Side-chain choices for a minibinder against Hungatella 4'-phosphopantetheinyl transferase

How can a small helical protein fit a surface where charged and oily groups lie side by side? This site on the 4'-phosphopantetheinyl transferase from Hungatella mixes arginines and glutamates with aliphatic and aromatic side chains, so a binder must cover nonpolar surface while leaving the charges access to water or a partner.

Target sequence: MVWIYRAFFEPGTGGNKRETEHEQGLLLLRRALREQYGIDCGDGRKPDLMEGAHGKPYLREYPQIQFNISHCMGLAVLAVGDCSVGIDVEYVRPYREPLLKRVLSETELRQMEAAGEAGREELFFRFWTLKESYVKAVGCGITVPLQDISFQIGDNGGITCEKTGWKFRQWILAGGYVLSACVSGEGEIRLAEQEGRP

Starting binder, 87 residues: MRDLTPEERARADAIRERLADLLINGEPGEYGEEVIDLGRRFAEFLGPGQAARLLRIADVYERAYAERNPELLRLAGDYMLANILEQ

Structure prediction before any mutation:
């Protein structure tokens, strides 16, 4: 079982914007530990985290609980479960054209061309967040070319990828966000009740 | 990026543009020492997690440069470009 948590919050202004996003991600982790695992981090305390060899955080006392956090523009998200997990969220916005050939596979570039001008920004971030969710789930850093992590998004919205042993889910959220999760194994993926509104 | 003063933002933008130009228009490793330096300097404008990621990418690029490994230079260069343009 893998749980997906989301919290919308007012972005900070001035010097606190990044700290607010980071704190919101840790608050989601604290909530998920309580709700799904019965673990209480203490009043106002943040989870006790270690850093792995590749910079991915893990729980000191519960390394078997896998999690990954992402945040963007007033939204924090968390994936947590008993398998390898990766999660990425982005706000849909203009992308820089030179990035396409460096990031997208040939089949993804064809899908971009077929989408027409109006759909390309969203489709790019659909591919981008899927690739990032995979990289974070595997923990491979930069050992796999981004073009080799290739997806097909069908007319029905179905997502396929040739990377065996990995399951993908994607949500297009209100407010212009794309959220992608990558998990190992066959466990069910569920959304927790979101906090806040876009 | 972390919250930046106007001066810091101008420096970050200048570094991003120069670094992107080198990675897009140069051959793998052609300006390798400058790419490594600019990547590490750009990381100073990022939050801790993003900075750590970019510094690891710069370290891989540096190794690829020292080893004269064009495939690893391209791989690390593509990740660097994606991470600086995302900002």
């Amino acid at each position: 079982m893998v749980w997906i948590y989301r919290a919308f919050f007012e972005p900070g202004t001035g010097g606190n914007k990044r700290e607010t996003e980071h704190e919101q991600g840790l608050l989601l982790l604290r909530r998920a530990l309580r709700e799904q695992y019965g673990i209480d981090c203490g009043d106002g305390r943040k989870p006790d985290l270690m850093e792995g060899a590749h910079g991915k955080p893990y729980l000191r006392e519960y390394p078997q609980i896998q999690f990954n956090i992402s945040h963007c523009m007033g939204l924090a998200v968390l994936a947590v479960g008993d398998c390898s997990v990766g999660i990425d969220v982005e706000y849909v916005r203009p992308y820089r054209e030179p990035l396409l050939k460096r990031v997208l596979s040939e089949t993804e570039l064809r899908q971009m061309e077929a989408a027409g001008e109006a759909g390309r920004e969203e489709l790019f971030f659909r591919f981008w967040t899927l690739k990032e969710s995979y990289v974070k789930a595997v923990g491979c850093g930069i050992t796999v070319p981004l073009q080799d992590i290739s997806f097909q998004i069908g007319d029905n919205g179905g997502i396929t990828c040739e990377k065996t042993g990995w399951k993908f889910r994607q949500w297009i959220l209100a407010g212009g966000y794309v959220l992608s999760a990558c998990v190992s194994g066959e466990g069910e993926i569920r959304l927790a009740e979101q906090e806040g509104r876009p | 990026m972390r919250d930046l003063t106007p001066e810091e933002r101008a420096r970050a933008d200048a570094i991003r543009e120069r670094l992107a130009d080198l990675l897009i228009n140069g051959e793998p490793g052609e300006y390798g020492e400058e790419v490594i330096d600019l990547g590490r300097r750009f990381a100073e404008f990022l939050g801790p997690g993003q900075a750590a990621r970019l510094l690891r990418i710069a370290d891989v690029y540096e190794r690829a440069y020292a080893e004269r490994n064009p495939e690893l230079l391209r791989l690390a260069g593509d990740y660097m470009l994606a991470n600086i343009l995302e900002q």

All structures and binding outcomes here come from computer prediction, not from measurement. Each design is made from, and compared with, the best one so far, called the incumbent.

1. What does L81K, in binder helix 4, do? Prediction: It is computed to be highly unfavorable. Leu81 rests against target Arg102, whereas the lysine variant cannot be placed on the target with confidence. Replacing a nonpolar neighbor of arginine with another positive charge probably brings repulsion. The starting design remains the incumbent.

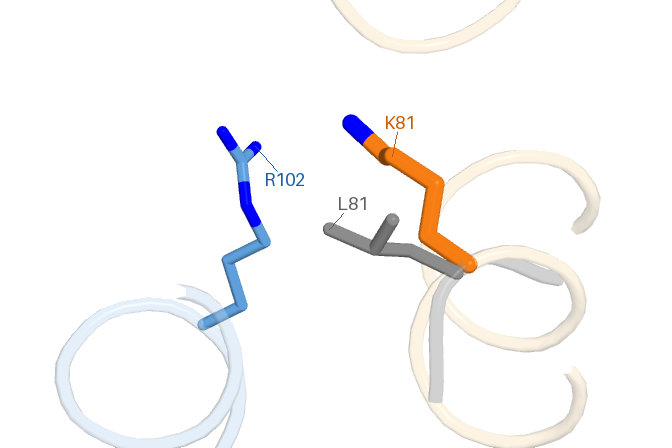
L81K beside target Arg102, with the old side chain gray, the new one orange and target residues blue. In every panel, a dashed line is a polar contact in that particular model; the discussion ignores those that don't recur across predictions.

2. How do R16A in helix 1 and D78S and A82S in helix 4 fare together? Prediction: Predicted affinity decreases sharply, and the mutations are dropped. In the incumbent, Arg16 lies near target Arg96, Asp78 forms a salt bridge with target Arg102, and Ala82 meets target Trp128. No reliable binding mode remains. Losing the bridge or putting a hydroxyl against the ring could be responsible, but the effects cannot be separated.

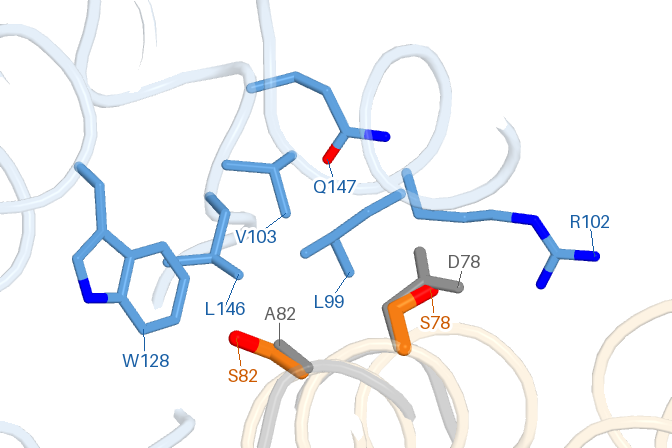
A82S and D78S overlaid on the earlier pose, with target Leu99, Arg102 and Trp128.

3. Does D3S, in the binder's N-terminal loop, matter? Prediction: Predicted affinity is essentially unchanged, so the incumbent stays. Asp3 only grazes target Gly14 and Gly15, and Ser3 is similarly marginal at target Arg18, suggesting little to gain or lose.

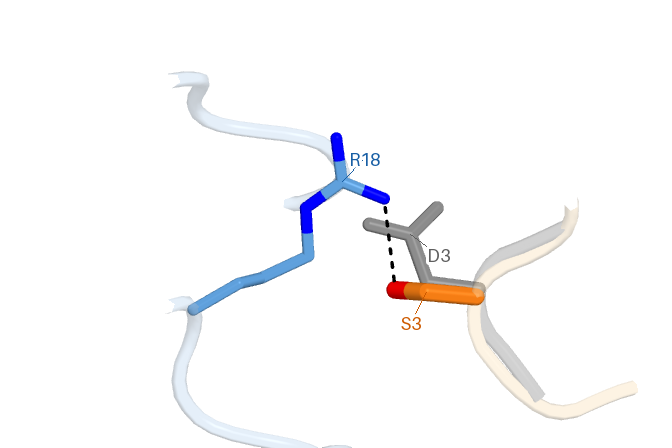
D3S near target Arg18, with the old binder overlaid on the new pose.

4. What follows from V60F in helix 3? Prediction: The mutation is computed to be neutral and is not kept. Valine and phenylalanine both lean on target Ile142, so the larger ring finds no additional partner. A new backbone hydrogen bond between binder Met1 and target Arg18 brings no evident benefit.

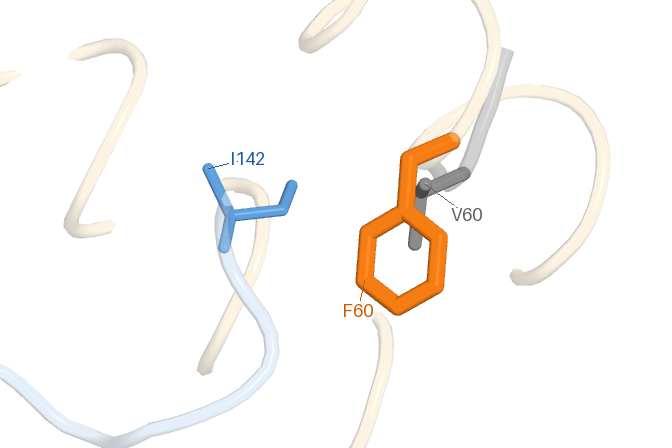
V60F beside target Ile142.

5. What if the N-terminal loop carries D3V? Prediction: This is an equivalent predicted binder, and Asp3 stays. Valine just brushes target Arg18 in place of the two glycines, while binder Tyr79 adds contact with target Val144. This peripheral position seems to accept charged, polar and nonpolar side chains.

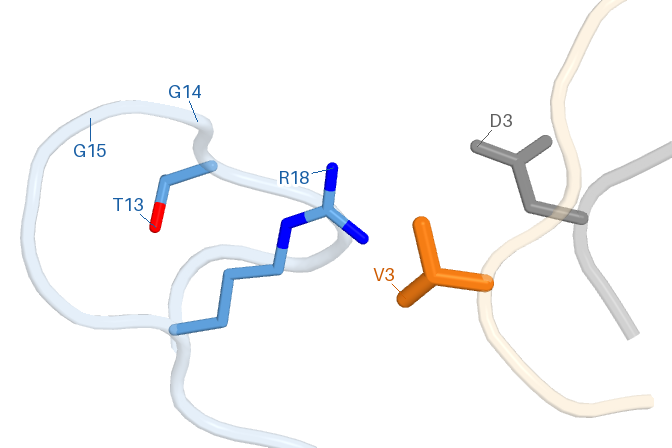
D3V with target Thr13, Gly14, Gly15 and Arg18.

6. How does helix 1 respond to R16Y? Prediction: The mutation is predicted to weaken binding and is discarded. Arg16 sits close to the like charge of target Arg96, and tyrosine lies against that residue without the repulsion, so the local contacts do not explain the result. Elsewhere, binder Asp78 loses its packing against target Arg102, which may contribute.

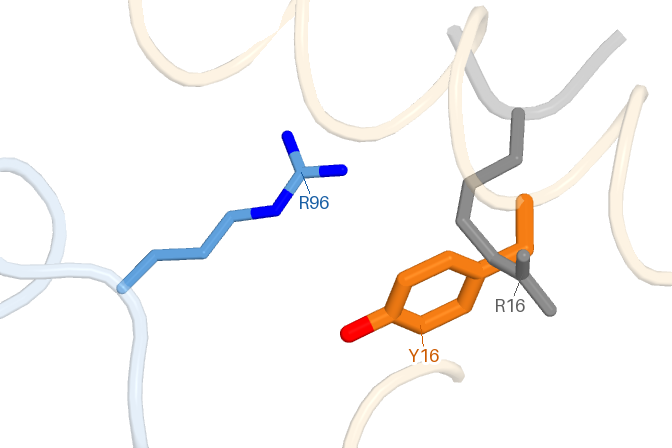
R16Y beside target Arg96.

7. What is the effect of P48D in helix 3? Prediction: Predicted affinity holds steady, and the incumbent stands. Proline's packing against target Arg18 gives way to a salt bridge. The attraction may only repay the lost packing and the cost of drawing water away from the charges.

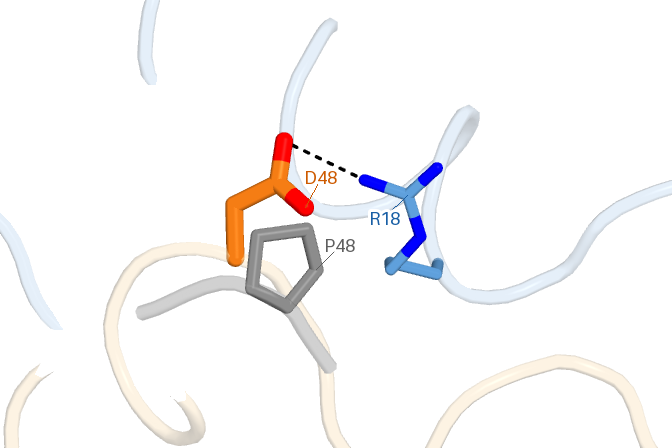
P48D beside target Arg18.

8. What happens with L85K in helix 4? Prediction: It is a far poorer predicted binder and is set aside. Leu85 nestles against target Arg96 and Leu99, but the variant yields no dependable complex. Lysine probably suits neither neighbor, since one is positive and the other nonpolar.

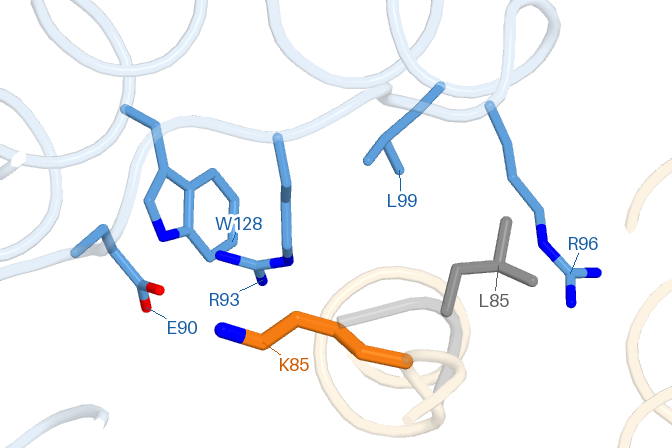
L85K overlaid on the earlier pose, with target Arg93, Arg96, Leu99 and Trp128.

9. What comes of combining V60L in helix 3 with A76M and Y79V in helix 4? Prediction: The set is predicted to weaken binding greatly and is not retained. In the incumbent, Val60 contacts target Ile142 and Ala76 just reaches it. Tyr79 covers target Ile142 and Leu146 and hydrogen-bonds to the backbone of target Val144. The variant's placement is uncertain. Removing the ring is a plausible cause, though crowding by methionine or leucine cannot be excluded.

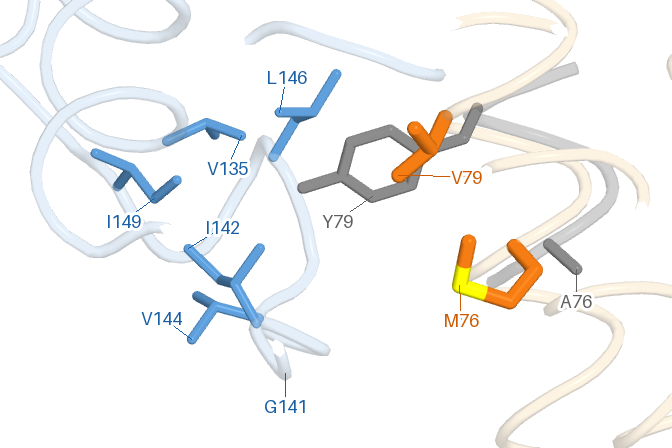
Y79V and A76M with target Val135, Ile142, Val144 and Leu146.

10. Does R53Y in helix 3 change anything? Prediction: Predicted affinity stays about level, and Arg53 remains. Its salt bridge to target Glu132 is exchanged for glancing contacts with target His54, Val135 and Gly141, while binder Tyr79 gains packing against target Val144. Either the bridge is worth little or the new contacts compensate.

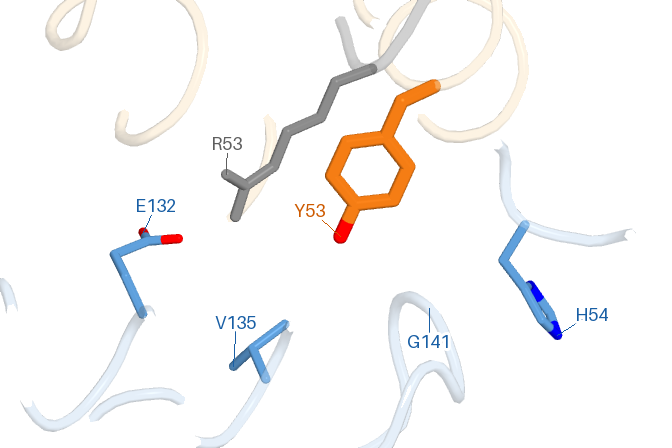
R53Y with target His54, Glu132, Val135 and Gly141.

11. What about I24M in helix 1 with D78T and A82I in helix 4? Prediction: The combination is computed to be neutral and is not adopted. Met24 still meets target Pro98 but loses the backbone hydrogen bond to target Arg102. Thr78 stays against that arginine, with a hydrogen bond replacing the salt bridge, and Ile82 reaches target Leu99 as well as Trp128. The binder shifts, its Leu75 trading target Pro145 for Val144 and its Tyr79 hydrogen-bonding to target Glu132 instead of Val144. Gains and losses may cancel.

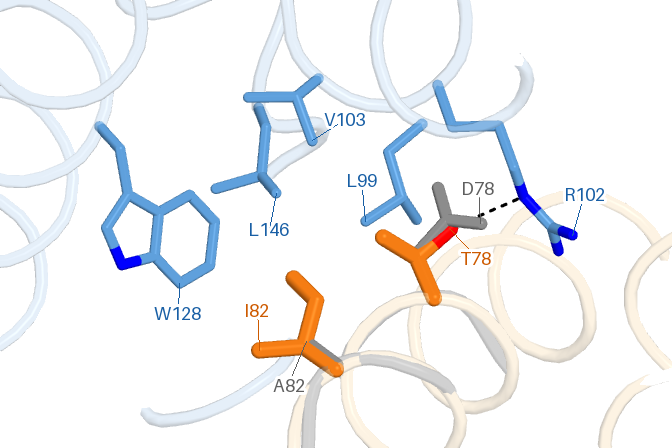
A82I and D78T with target Leu99, Arg102 and Trp128, the old binder overlaid on the new pose.

12. What does the charge reversal R56E do in helix 3? Prediction: It gives a comparable predicted binder, leaving the incumbent in place. Both side chains lie along target His54, and glutamate adds a hydrogen bond to it. The sign of the charge appears unimportant here.

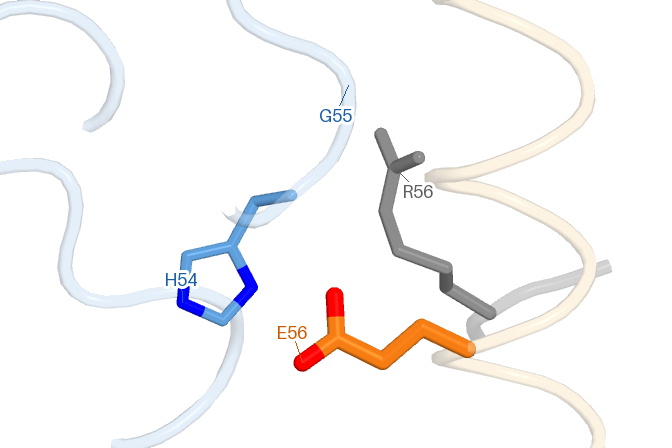
R56E with target His54 and Gly55.

13. How does L75I in helix 4 compare? Prediction: Predicted affinity increases, and this design becomes the incumbent. Leu75 contacts Ile142, Thr143 and Pro145 in a target loop, and isoleucine keeps the first and last. Binder Glu86 gains a hydrogen bond to target Trp128, while binder Val60 loosens from target Ile142. Branching nearer the backbone may fit the loop better, but the contacts offer no clear explanation.

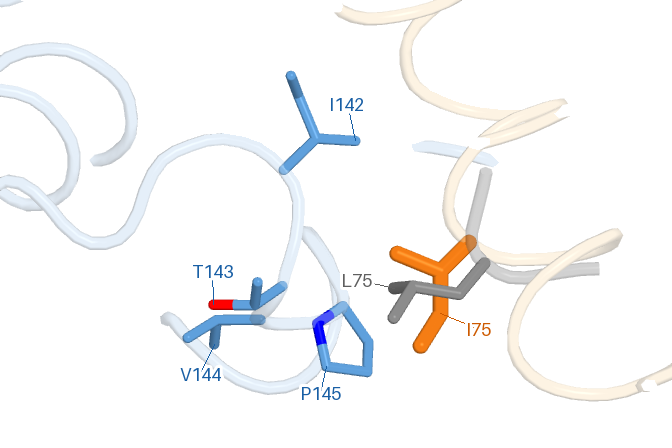
L75I with target Ile142, Thr143, Val144 and Pro145.

14. What results from G47R in a binder loop, plus Q50K and V60Y in helix 3? Prediction: Together they are predicted to strengthen binding, and all three join Ile75 in the incumbent. Previously, Gly47 and Gln50 only skim target Arg18, and Val60 skims target Ile142. Now Arg47 forms a salt bridge with target Glu21, despite nearby target Lys17, and Lys50 forms one with target Glu90. Tyr60 lies against target His54, Gly141 and Ile142 and hydrogen-bonds to the histidine. Among other changes, binder Asp3 pairs with target Lys17, while binder Ile24 and Asp78 lose packing. The new polar partnerships plausibly help, but this design singles out no mutation.

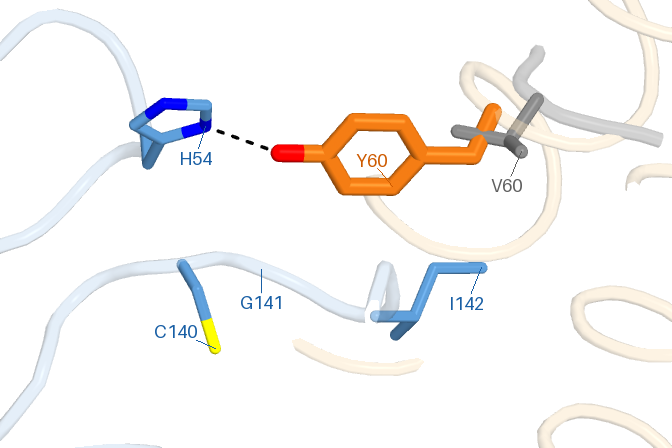
V60Y with target His54, Cys140, Gly141 and Ile142.

15. Where does K50S in helix 3 lead? Prediction: It is computed to be unfavorable, so Lys50 stays. Serine loses the salt bridge to target Glu90 and finds no lasting partner. Binder Ile24 and Asp78 recover their packing, while binder Arg16 and Leu85 lose contacts around target Arg96. The comparison suggests that lysine's reach and charge are useful here.

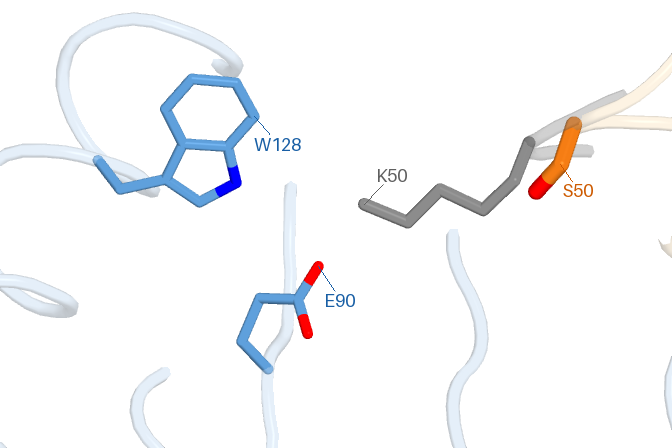
K50S with target Glu90 and Trp128.

16. What does E86L do near the end of helix 4? Prediction: It makes a far better predicted binder and the new incumbent. Glu86 touches target Trp128 and forms a salt bridge with target Arg93, but also lies near the negative target Glu90. Leucine gives up the bridge, keeps a backbone hydrogen bond to Arg93 and settles among target Leu99, Phe124, Phe125 and Trp128. Filling this nonpolar pocket while removing a repulsion likely explains the gain. Binder Glu17 also pairs again with target Arg96, which binder Arg16 no longer approaches.

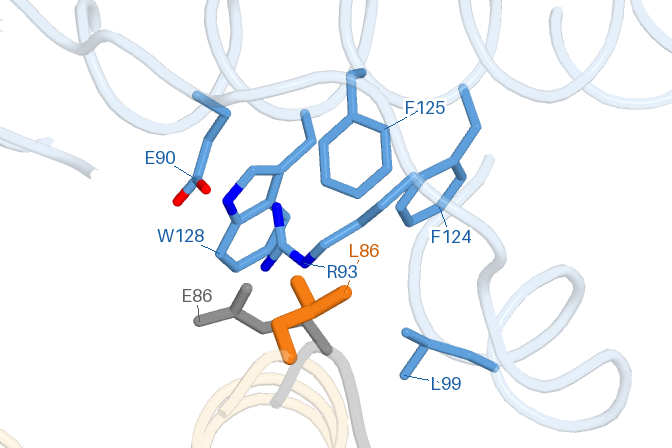
E86L with target Glu90, Arg93, Leu99, Phe124, Phe125 and Trp128.

17. What is the effect of Y79F in helix 4? Prediction: Predicted affinity is about the same, and Tyr79 is retained. Phenylalanine cannot hydrogen-bond to the backbone of target Val144, but it still covers target Ile142 and Leu146 and adds Val135. Binder Ile75 also gains contact with target Ile142 and Thr143. The hydroxyl therefore seems dispensable while the ring remains.

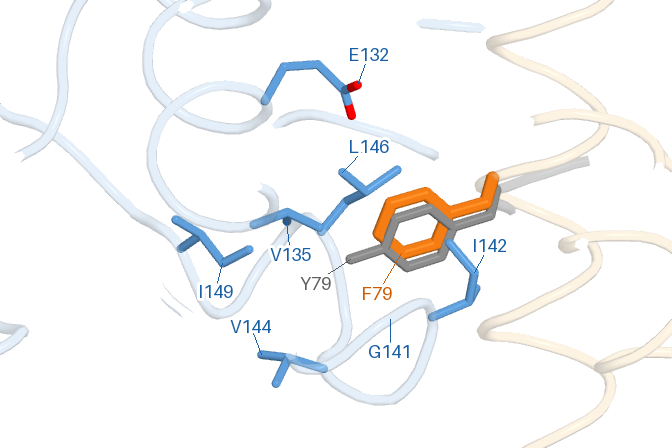
Y79F with target Val135, Ile142, Val144 and Leu146.

The best of the series is design 16, which carries G47R, Q50K, V60Y, L75I and E86L. It is a far better predicted binder than the start, and its interface is modelled with confidence.

Final sequence: MRDLTPEERARADAIRERLADLLINGEPGEYGEEVIDLGRRFAEFLRPGKAARLLRIADYYERAYAERNPELLRIAGDYMLANILLQ

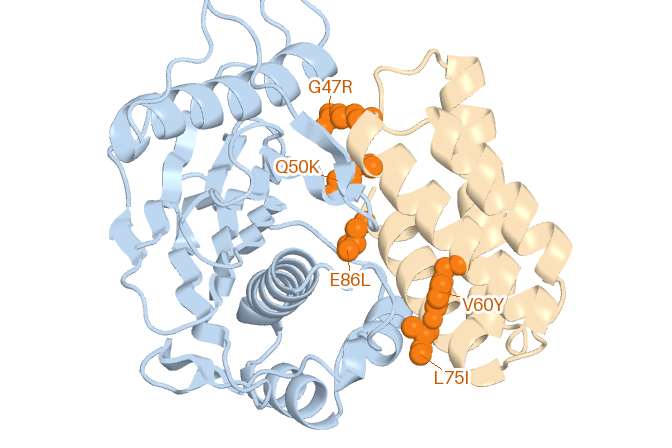
The whole final complex, with the target pale blue, the binder pale orange and side chains that differ from the start as orange spheres.

What does this target want from a binder? The predictions favor a largely nonpolar face on helix 4. Leucine at binder position 86 suits the pocket of target Leu99, Phe124, Phe125 and Trp128, and leucines at 81 and 85 cover target Leu99 and the neighboring arginines. Along the target loop from Ile142 to Leu146, they favor isoleucine at binder position 75 and accept tyrosine or phenylalanine at 79.

Around that core, the predictions favor lysine over serine at binder position 50, although its bridge to target Glu90 is not among the final model's main contacts. Binder Arg47 and Tyr60 are supported only as a group with Lys50. Binder positions 3, 48, 53 and 56 tolerate the replacements tried, so an extra salt bridge or hydrogen bond need not raise predicted affinity. The predictions argue against lysine at 81 or 85, glutamate at 86 and tyrosine at 16. They also disfavor the combinations that put serines at 78 and 82 or valine at 79, though those mutations are not assessed alone.